Target, an Xcc1710-like domain-containing protein from Burkholderiaceae: MKLHQESLQANNAVTAYGPDYVDINKERFTHSVVVQPTGPVQAWPVNSFTALQPEHFAALLDGTPEVVIFGSGQRLRFPHPRLTSALTSVRIGVETMDFQAACRTYNILMAEGRKVTAVLLIENETSA

Starting design, a 79-residue minibinder: SRDEELFIKTFERNYVPLSLGADPALITFFSKFTIEFNDLYLKAEKEGTEEAFKKLEEEGDKLMRETLRKIREFLRRNQ

The site includes a target loop carrying F78, a helix beginning at P81 and R82, a strand carrying E95, and a helix bearing I108 and L109. The binder's first helix lies against target F78 and P81, while its third runs from target I108 past E95 and R91 to R82. All structures and outcomes here are model predictions, not experimental results. Each mutant is made from the current lead, initially the starting design, and compared with it. Replacements always refer to the binder.

How would you characterise the binding outcome of Y41→L?

Prediction: Greatly impaired binding. Binder Y41, in the third helix, rests against target H80 and P81. With leucine there, the binder cannot be placed reliably on the target. A broad aromatic ring may cover these two residues in a way that a shorter, branched side chain cannot.

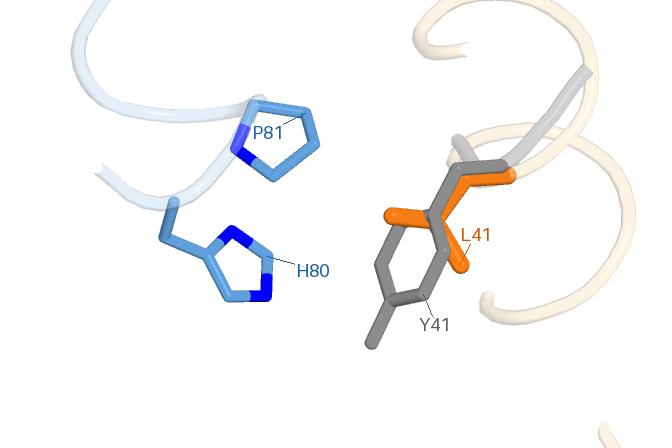
Y41→L laid onto the earlier pose, with the old side chain gray, the new one orange, and target H80 and P81 blue. Here and below, any dashes link polar atoms that lie close in one sampled model; the discussion ignores those that don't recur across predictions.

What word describes the binding consequence of E12→D, P24→R and I27→L?

Prediction: Decline, and a steep one. In the current lead, binder E12 meets target F78, P24 meets target I108, and I27 meets target E95 and L109. The mutant has no dependable bound arrangement. Arginine seems poorly suited to a hydrophobic patch, but its effect cannot be separated from the others.

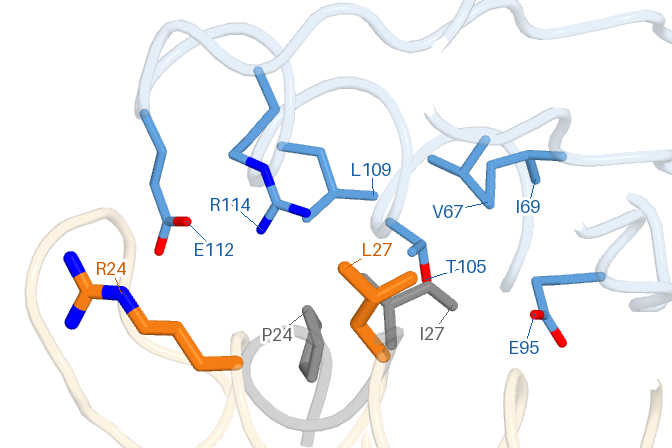
I27→L and P24→R, with target residues including E95, T105, L109 and R114.

How is binding affected by F7→D, S31→A and L42→A?

Prediction: Very negatively. Binder F7 and L42 both touch target P81, L42 also reaches target R82, and binder S31 hydrogen-bonds to target E95. The replacements remove two hydrophobic side chains and a hydroxyl, and the mutant's placement becomes uncertain. Any of these losses could matter.

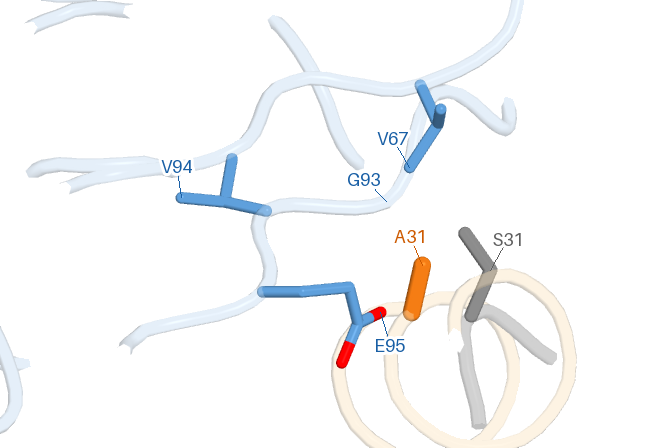
S31→A laid onto the earlier pose, beside target V67, G93, V94 and E95.

Is F7→I an upgrade, a downgrade or a lateral move?

Prediction: A severe downgrade. Binder F7 reaches from the first helix to target P81, and no convincing complex emerges with isoleucine. Since both residues are hydrophobic, the ring's shape or reach is probably what counts.

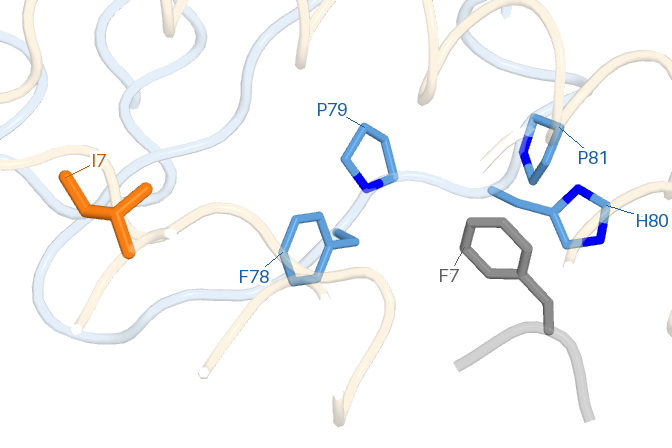
F7→I laid onto the earlier pose, near target F78, P79, H80 and P81.

What is the binding outcome of F7→L, F11→V and L42→F?

Prediction: Greatly impaired binding. The binder gives up the F7 ring on target P81 and the F11 ring on target F78, while L42, beside target P81 and R82, grows bulkier. The mutant has no trustworthy pose. This fits a need for F7, although the other replacements may contribute.

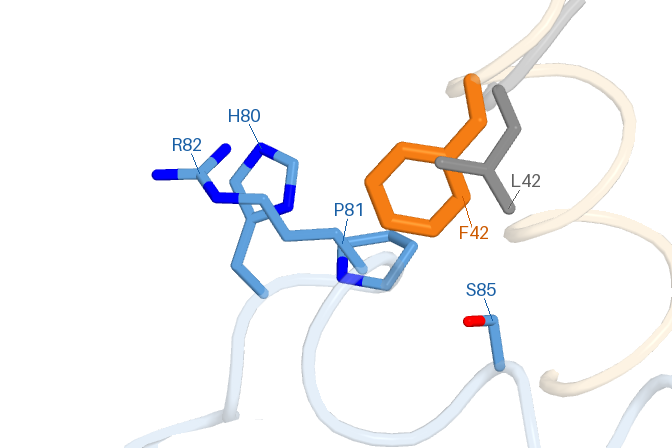
L42→F laid onto the earlier pose, with target H80, P81, R82 and S85.

What do D3→Y, E4→W and I35→V mean for binding?

Prediction: Improvement. Binder E4 only grazes target H80, whereas W4 covers target F78, H80 and P81. Position 3 makes no lasting contact before or after. Binder V35 retains target T88, R91 and I92 but lets go of G93, and binder V16 gains target L76. The added aromatic surface is a plausible cause, though it is not tested alone. All three replacements enter the current lead.

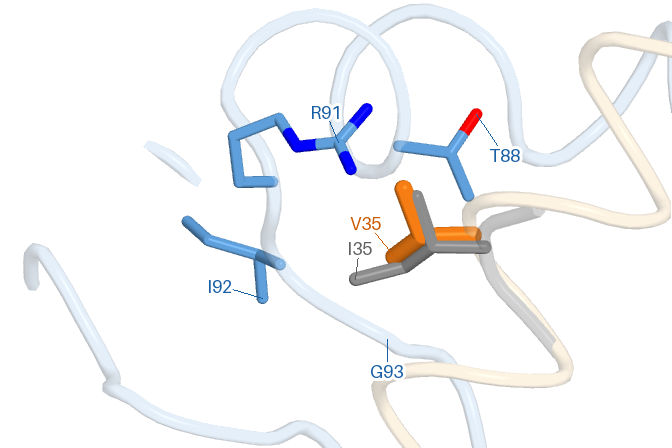
I35→V, with target T88, R91, I92 and G93.

How does P24→V affect binding?

Prediction: Negatively. Binder P24, early in the third helix, sits against target I108, while valine meets L109 instead. Binder I27 also loses target I69, and binder T28 loses its hydrogen bond to target R114. Proline often suits the first turn of a helix and may position these neighbours.

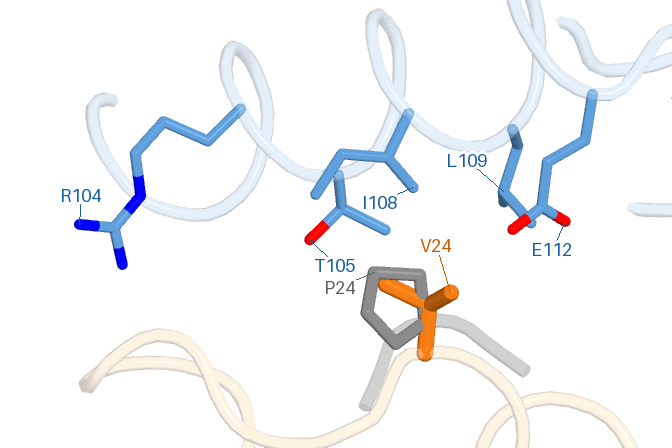
P24→V, with target residues including T105, I108 and L109.

Does L42→Y move binding up, down or sideways from the current lead?

Prediction: Far down. Binder L42 leans on target P81, and the tyrosine mutant finds no reliable placement. The earlier mutant containing F42 also fares badly, so a rigid aromatic ring may be hard to accommodate in this part of the third helix.

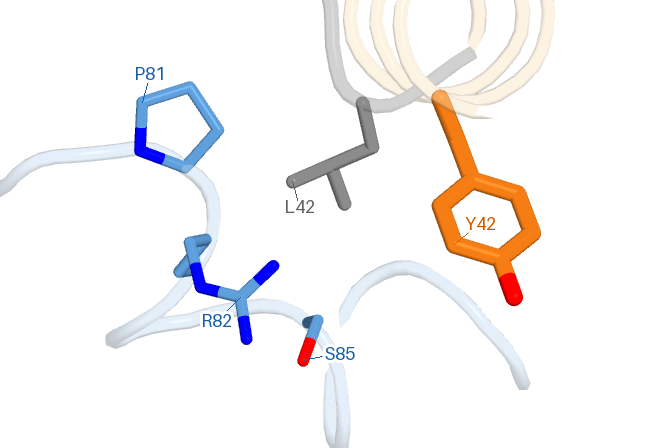
L42→Y, with target P81, R82 and S85.

How would you characterise binding after I27→M, F30→Y and E36→I?

Prediction: Impaired. Binder M27 keeps target E95 and L109 and trades I69 for M97 and T105. Either ring at binder position 30 merely brushes target E95, and I36 drops a faint contact with target R91. Binder W4 gains target P79, and binder Y15 takes over from V16 on target F78. As with P24→V, binder position 24 leaves target I108 and T28 leaves target R114, which may outweigh the gains.

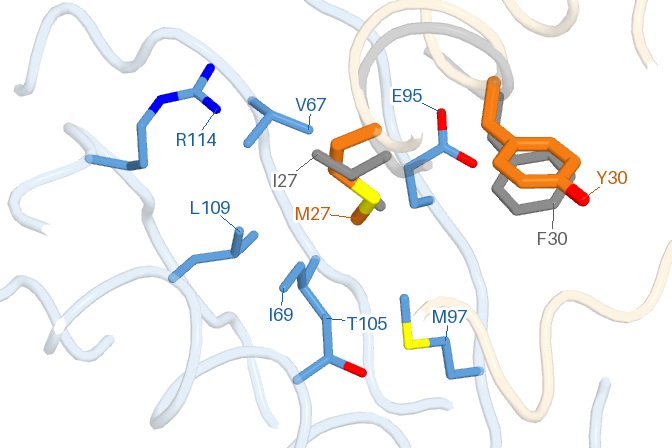
I27→M and F30→Y, with target residues including I69, E95, M97, T105 and L109.

What word sums up the binding consequence of W4→E, I8→Y and M64→F?

Prediction: Improvement. Binder E4 gives up tryptophan's contacts with target H80 and P81, but lies against F78 and hydrogen-bonds to its backbone. Binder Y8 loses the hold that I8 has on target F78, and position 64 has no steady partner either way. Binder Y3 now reaches target P81 and F7 reaches target F78, while V16 leaves target L76 and F78 and N38 loses its bond to target T84. The first helix may be settling into a better fit. All three replacements carry forward.

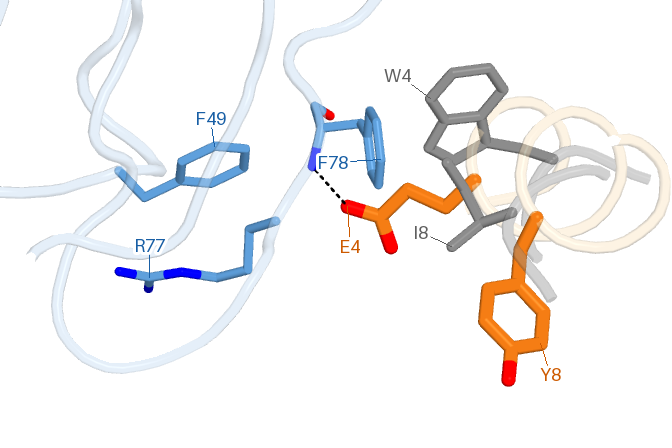
W4→E and I8→Y near target F49, R77 and F78, with the old binder laid onto the new pose.

How is binding affected by T34→Y?

Prediction: Negatively. Binder T34, midway along the third helix, hydrogen-bonds to target E95. Tyrosine bonds to target T84 instead and lies across T88, G93 and V94. A small hydroxyl-bearing partner for E95 appears more useful than this wider coverage.

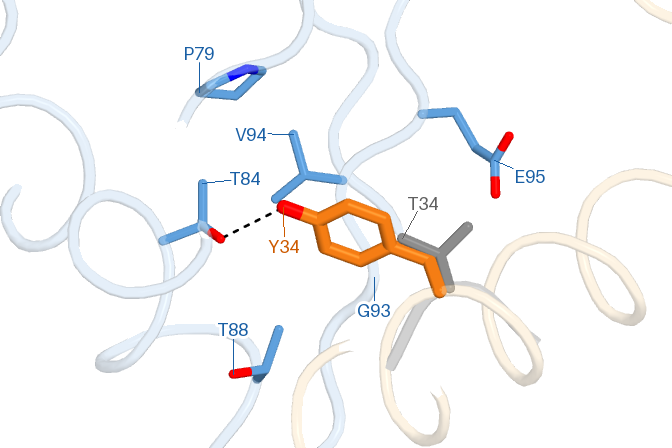
T34→Y, with target residues including T84, T88, G93, V94 and E95.

Should L42→R count as an upgrade, a downgrade or a lateral move?

Prediction: Essentially a lateral move. Arginine keeps leucine's contact with target P81, probably through its flexible hydrocarbon stem. Binder A22 gains target M97 and T105, and P24 also reaches target T105, but binder E45 loses its salt bridge to target R82. These shifts may cancel out, and the current lead keeps L42.

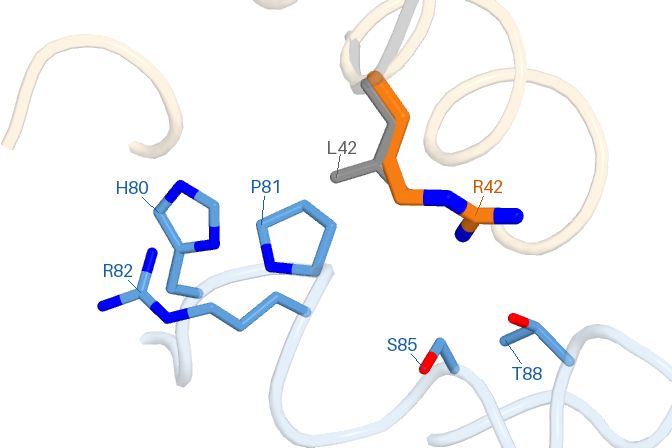
L42→R, with target residues including H80, P81 and R82.

What is the binding outcome of E4→M, Y41→F and L42→S?

Prediction: Greatly impaired binding. Binder M4 cannot make glutamate's hydrogen bond to the backbone of target F78 and scarcely reaches that residue. Binder F41 only skims target H80 and P81, S42 loses target P81, and the salt bridge from binder E45 to target R82 disappears. The grip on this region seems to loosen from both helices, with no single replacement clearly responsible.

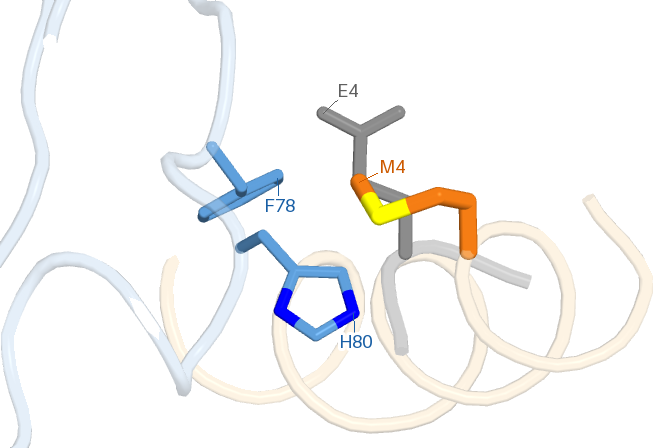
E4→M near target F78 and H80, with the old binder laid onto the new pose.

What do L20→A, F30→R and S31→L mean for binding?

Prediction: Decline. Binder position 20 has no stable contact in either form. Binder R30 turns a glancing contact with target E95 into a salt bridge, while L31 exchanges serine's hydrogen bond to the target G93 backbone for packing against V67, G93, V94 and E95. Among other shifts, binder T28 and T34 lose their bonds to target R114 and E95, respectively. The larger side chains may disturb a closely fitted polar network.

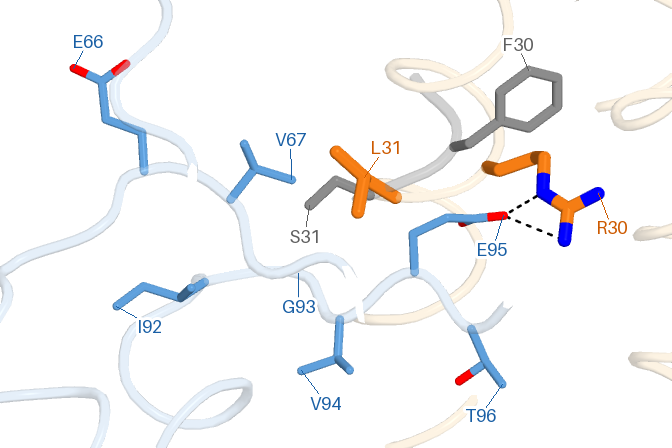
S31→L and F30→R, with target residues including V67, G93, V94 and E95.

How do E4→A, S31→N and N38→E affect binding?

Prediction: Very negatively. Binder E4 and S31 hydrogen-bond to the target backbone at F78 and G93, respectively, and binder N38 rests on target P81. Alanine cannot keep the first bond, and the other replacements add bulk or charge. With no credible pose for the mutant, the cause stays unresolved.

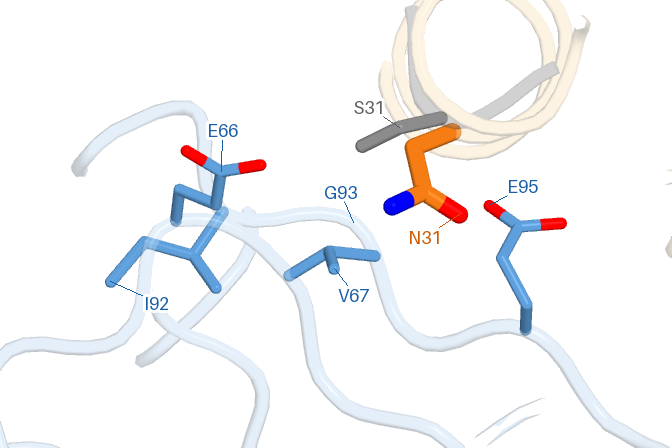
S31→N laid onto the earlier pose, with target residues including V67, G93 and E95.

Does Y3→E move binding up, down or sideways from the current lead?

Prediction: Down. Binder Y3 lies against target F78 and P81, and glutamate holds neither. Binder Y15 gains target F78 and E95, and binder N38 regains its bond to target T84, apparently without making up the loss. This single replacement supports a role for the aromatic ring at position 3.

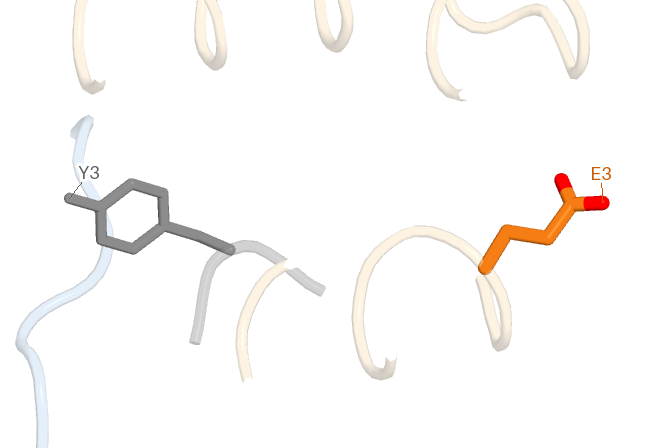
Y3→E, with the old binder laid onto the new pose and no target residue close enough to draw.

How would you characterise the binding outcome of Y15→G?

Prediction: Greatly improved binding. Neither residue at this binder loop position makes steady contact with the target. Further along, binder A22 gains packing against target M97 and a backbone hydrogen bond to T105, which binder P24 also reaches. Glycine may free the loop to seat this segment better. However, the same contacts appear with L42→R for no net benefit, so they do not fully explain the gain. G15 joins the current lead.

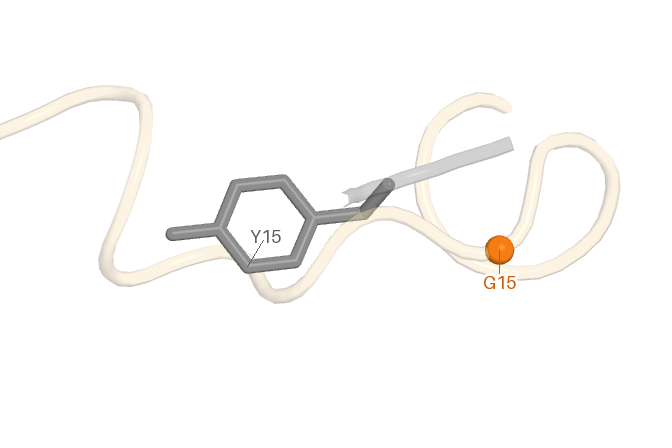
Y15→G, with the old binder laid onto the new pose and no target residue near enough to show.

What word describes the binding consequence of P24→T, I27→D and V35→T?

Prediction: Decline, and a sharp one. Along the binder's third helix, P24 rests against target T105, I108 and L109, I27 against target E95 and L109, and V35 against target T88 and R91. All three nonpolar side chains become polar, and the mutant can no longer be placed with any certainty. Aspartate may be especially unwelcome beside the negative charge of target E95, but none of these replacements is tested alone.

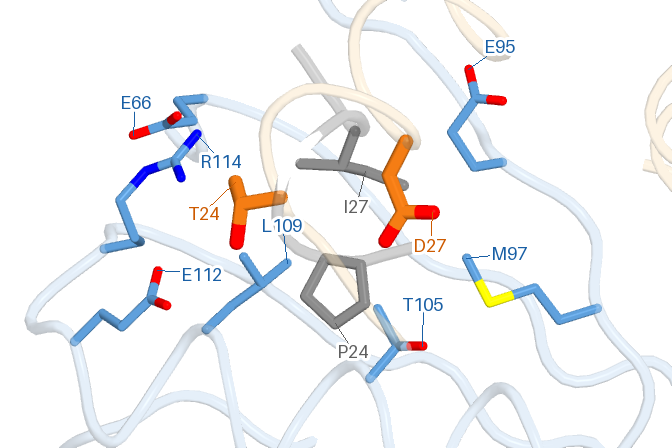
I27→D and P24→T laid onto the earlier pose, with target residues including E95, M97, T105 and L109.

How is binding affected by F64→M?

Prediction: It isn't, really. Neither side chain at this position in the binder's fourth helix engages the target steadily. This suggests that the earlier gain accompanying M64→F owes more to W4→E, I8→Y or both. The current lead keeps F64.

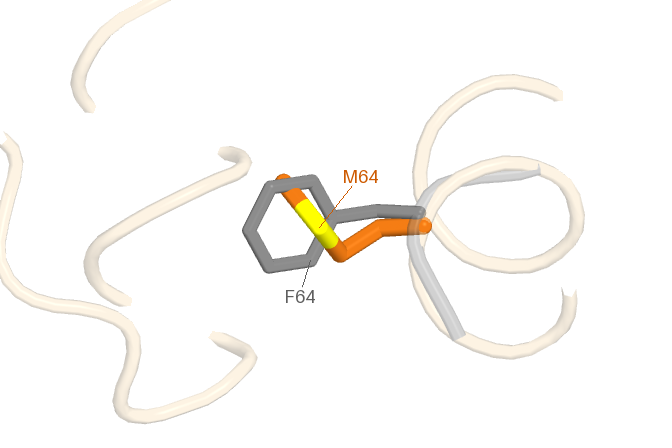
F64→M, with no target residue close enough to draw.

The best design overall is the lead produced by Y15→G: SRYEELFYKTFERNGVPLSLGADPALITFFSKFTVEFNDLYLKAEKEGTEEAFKKLEEEGDKLFRETLRKIREFLRRNQ

It differs from the start by D3→Y, I8→Y, Y15→G, I35→V and M64→F. Its predicted binding is far better, and its interface is modelled with confidence.

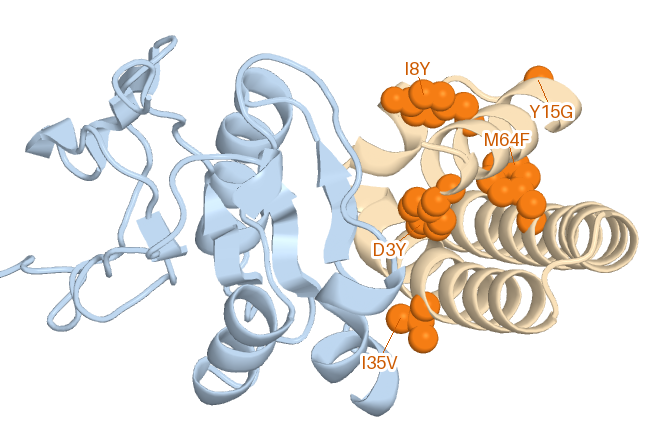
The whole final complex, with the target pale blue, the binder pale orange, and side chains that differ from the start as orange spheres.

The predictions favor a binder that surrounds target F78 and P81 from two helices. In the first, aromatic Y3, F7 and Y8 all meet target F78 in the final model, and E4 hydrogen-bonds to its backbone. In the third, N38, Y41 and L42 cover target P81, while E45 bonds to target H80. Binder position 41 does best with tyrosine, and position 42 accepts leucine or arginine.

Along the target strand, the predictions favor small hydroxyl-bearing residues, with binder S31 bonding to target G93 and T34 to target E95. Binder V35 and E36 add packing and a salt bridge at target R91. Towards target M97, T105, I108 and L109, they favor compact nonpolar residues at binder A22, P24 and I27, with T28 bonding to target R114 and glycine at loop position 15.

The predictions argue against removing the rings at binder positions 3, 7 and 41, placing an aromatic residue at 42, replacing P24, or enlarging S31 or T34. The evidence for S31 comes only from combined replacements. Extra contacts alone are a poor guide, since several mutants gain them, lose existing hydrogen bonds, and are predicted to bind less well.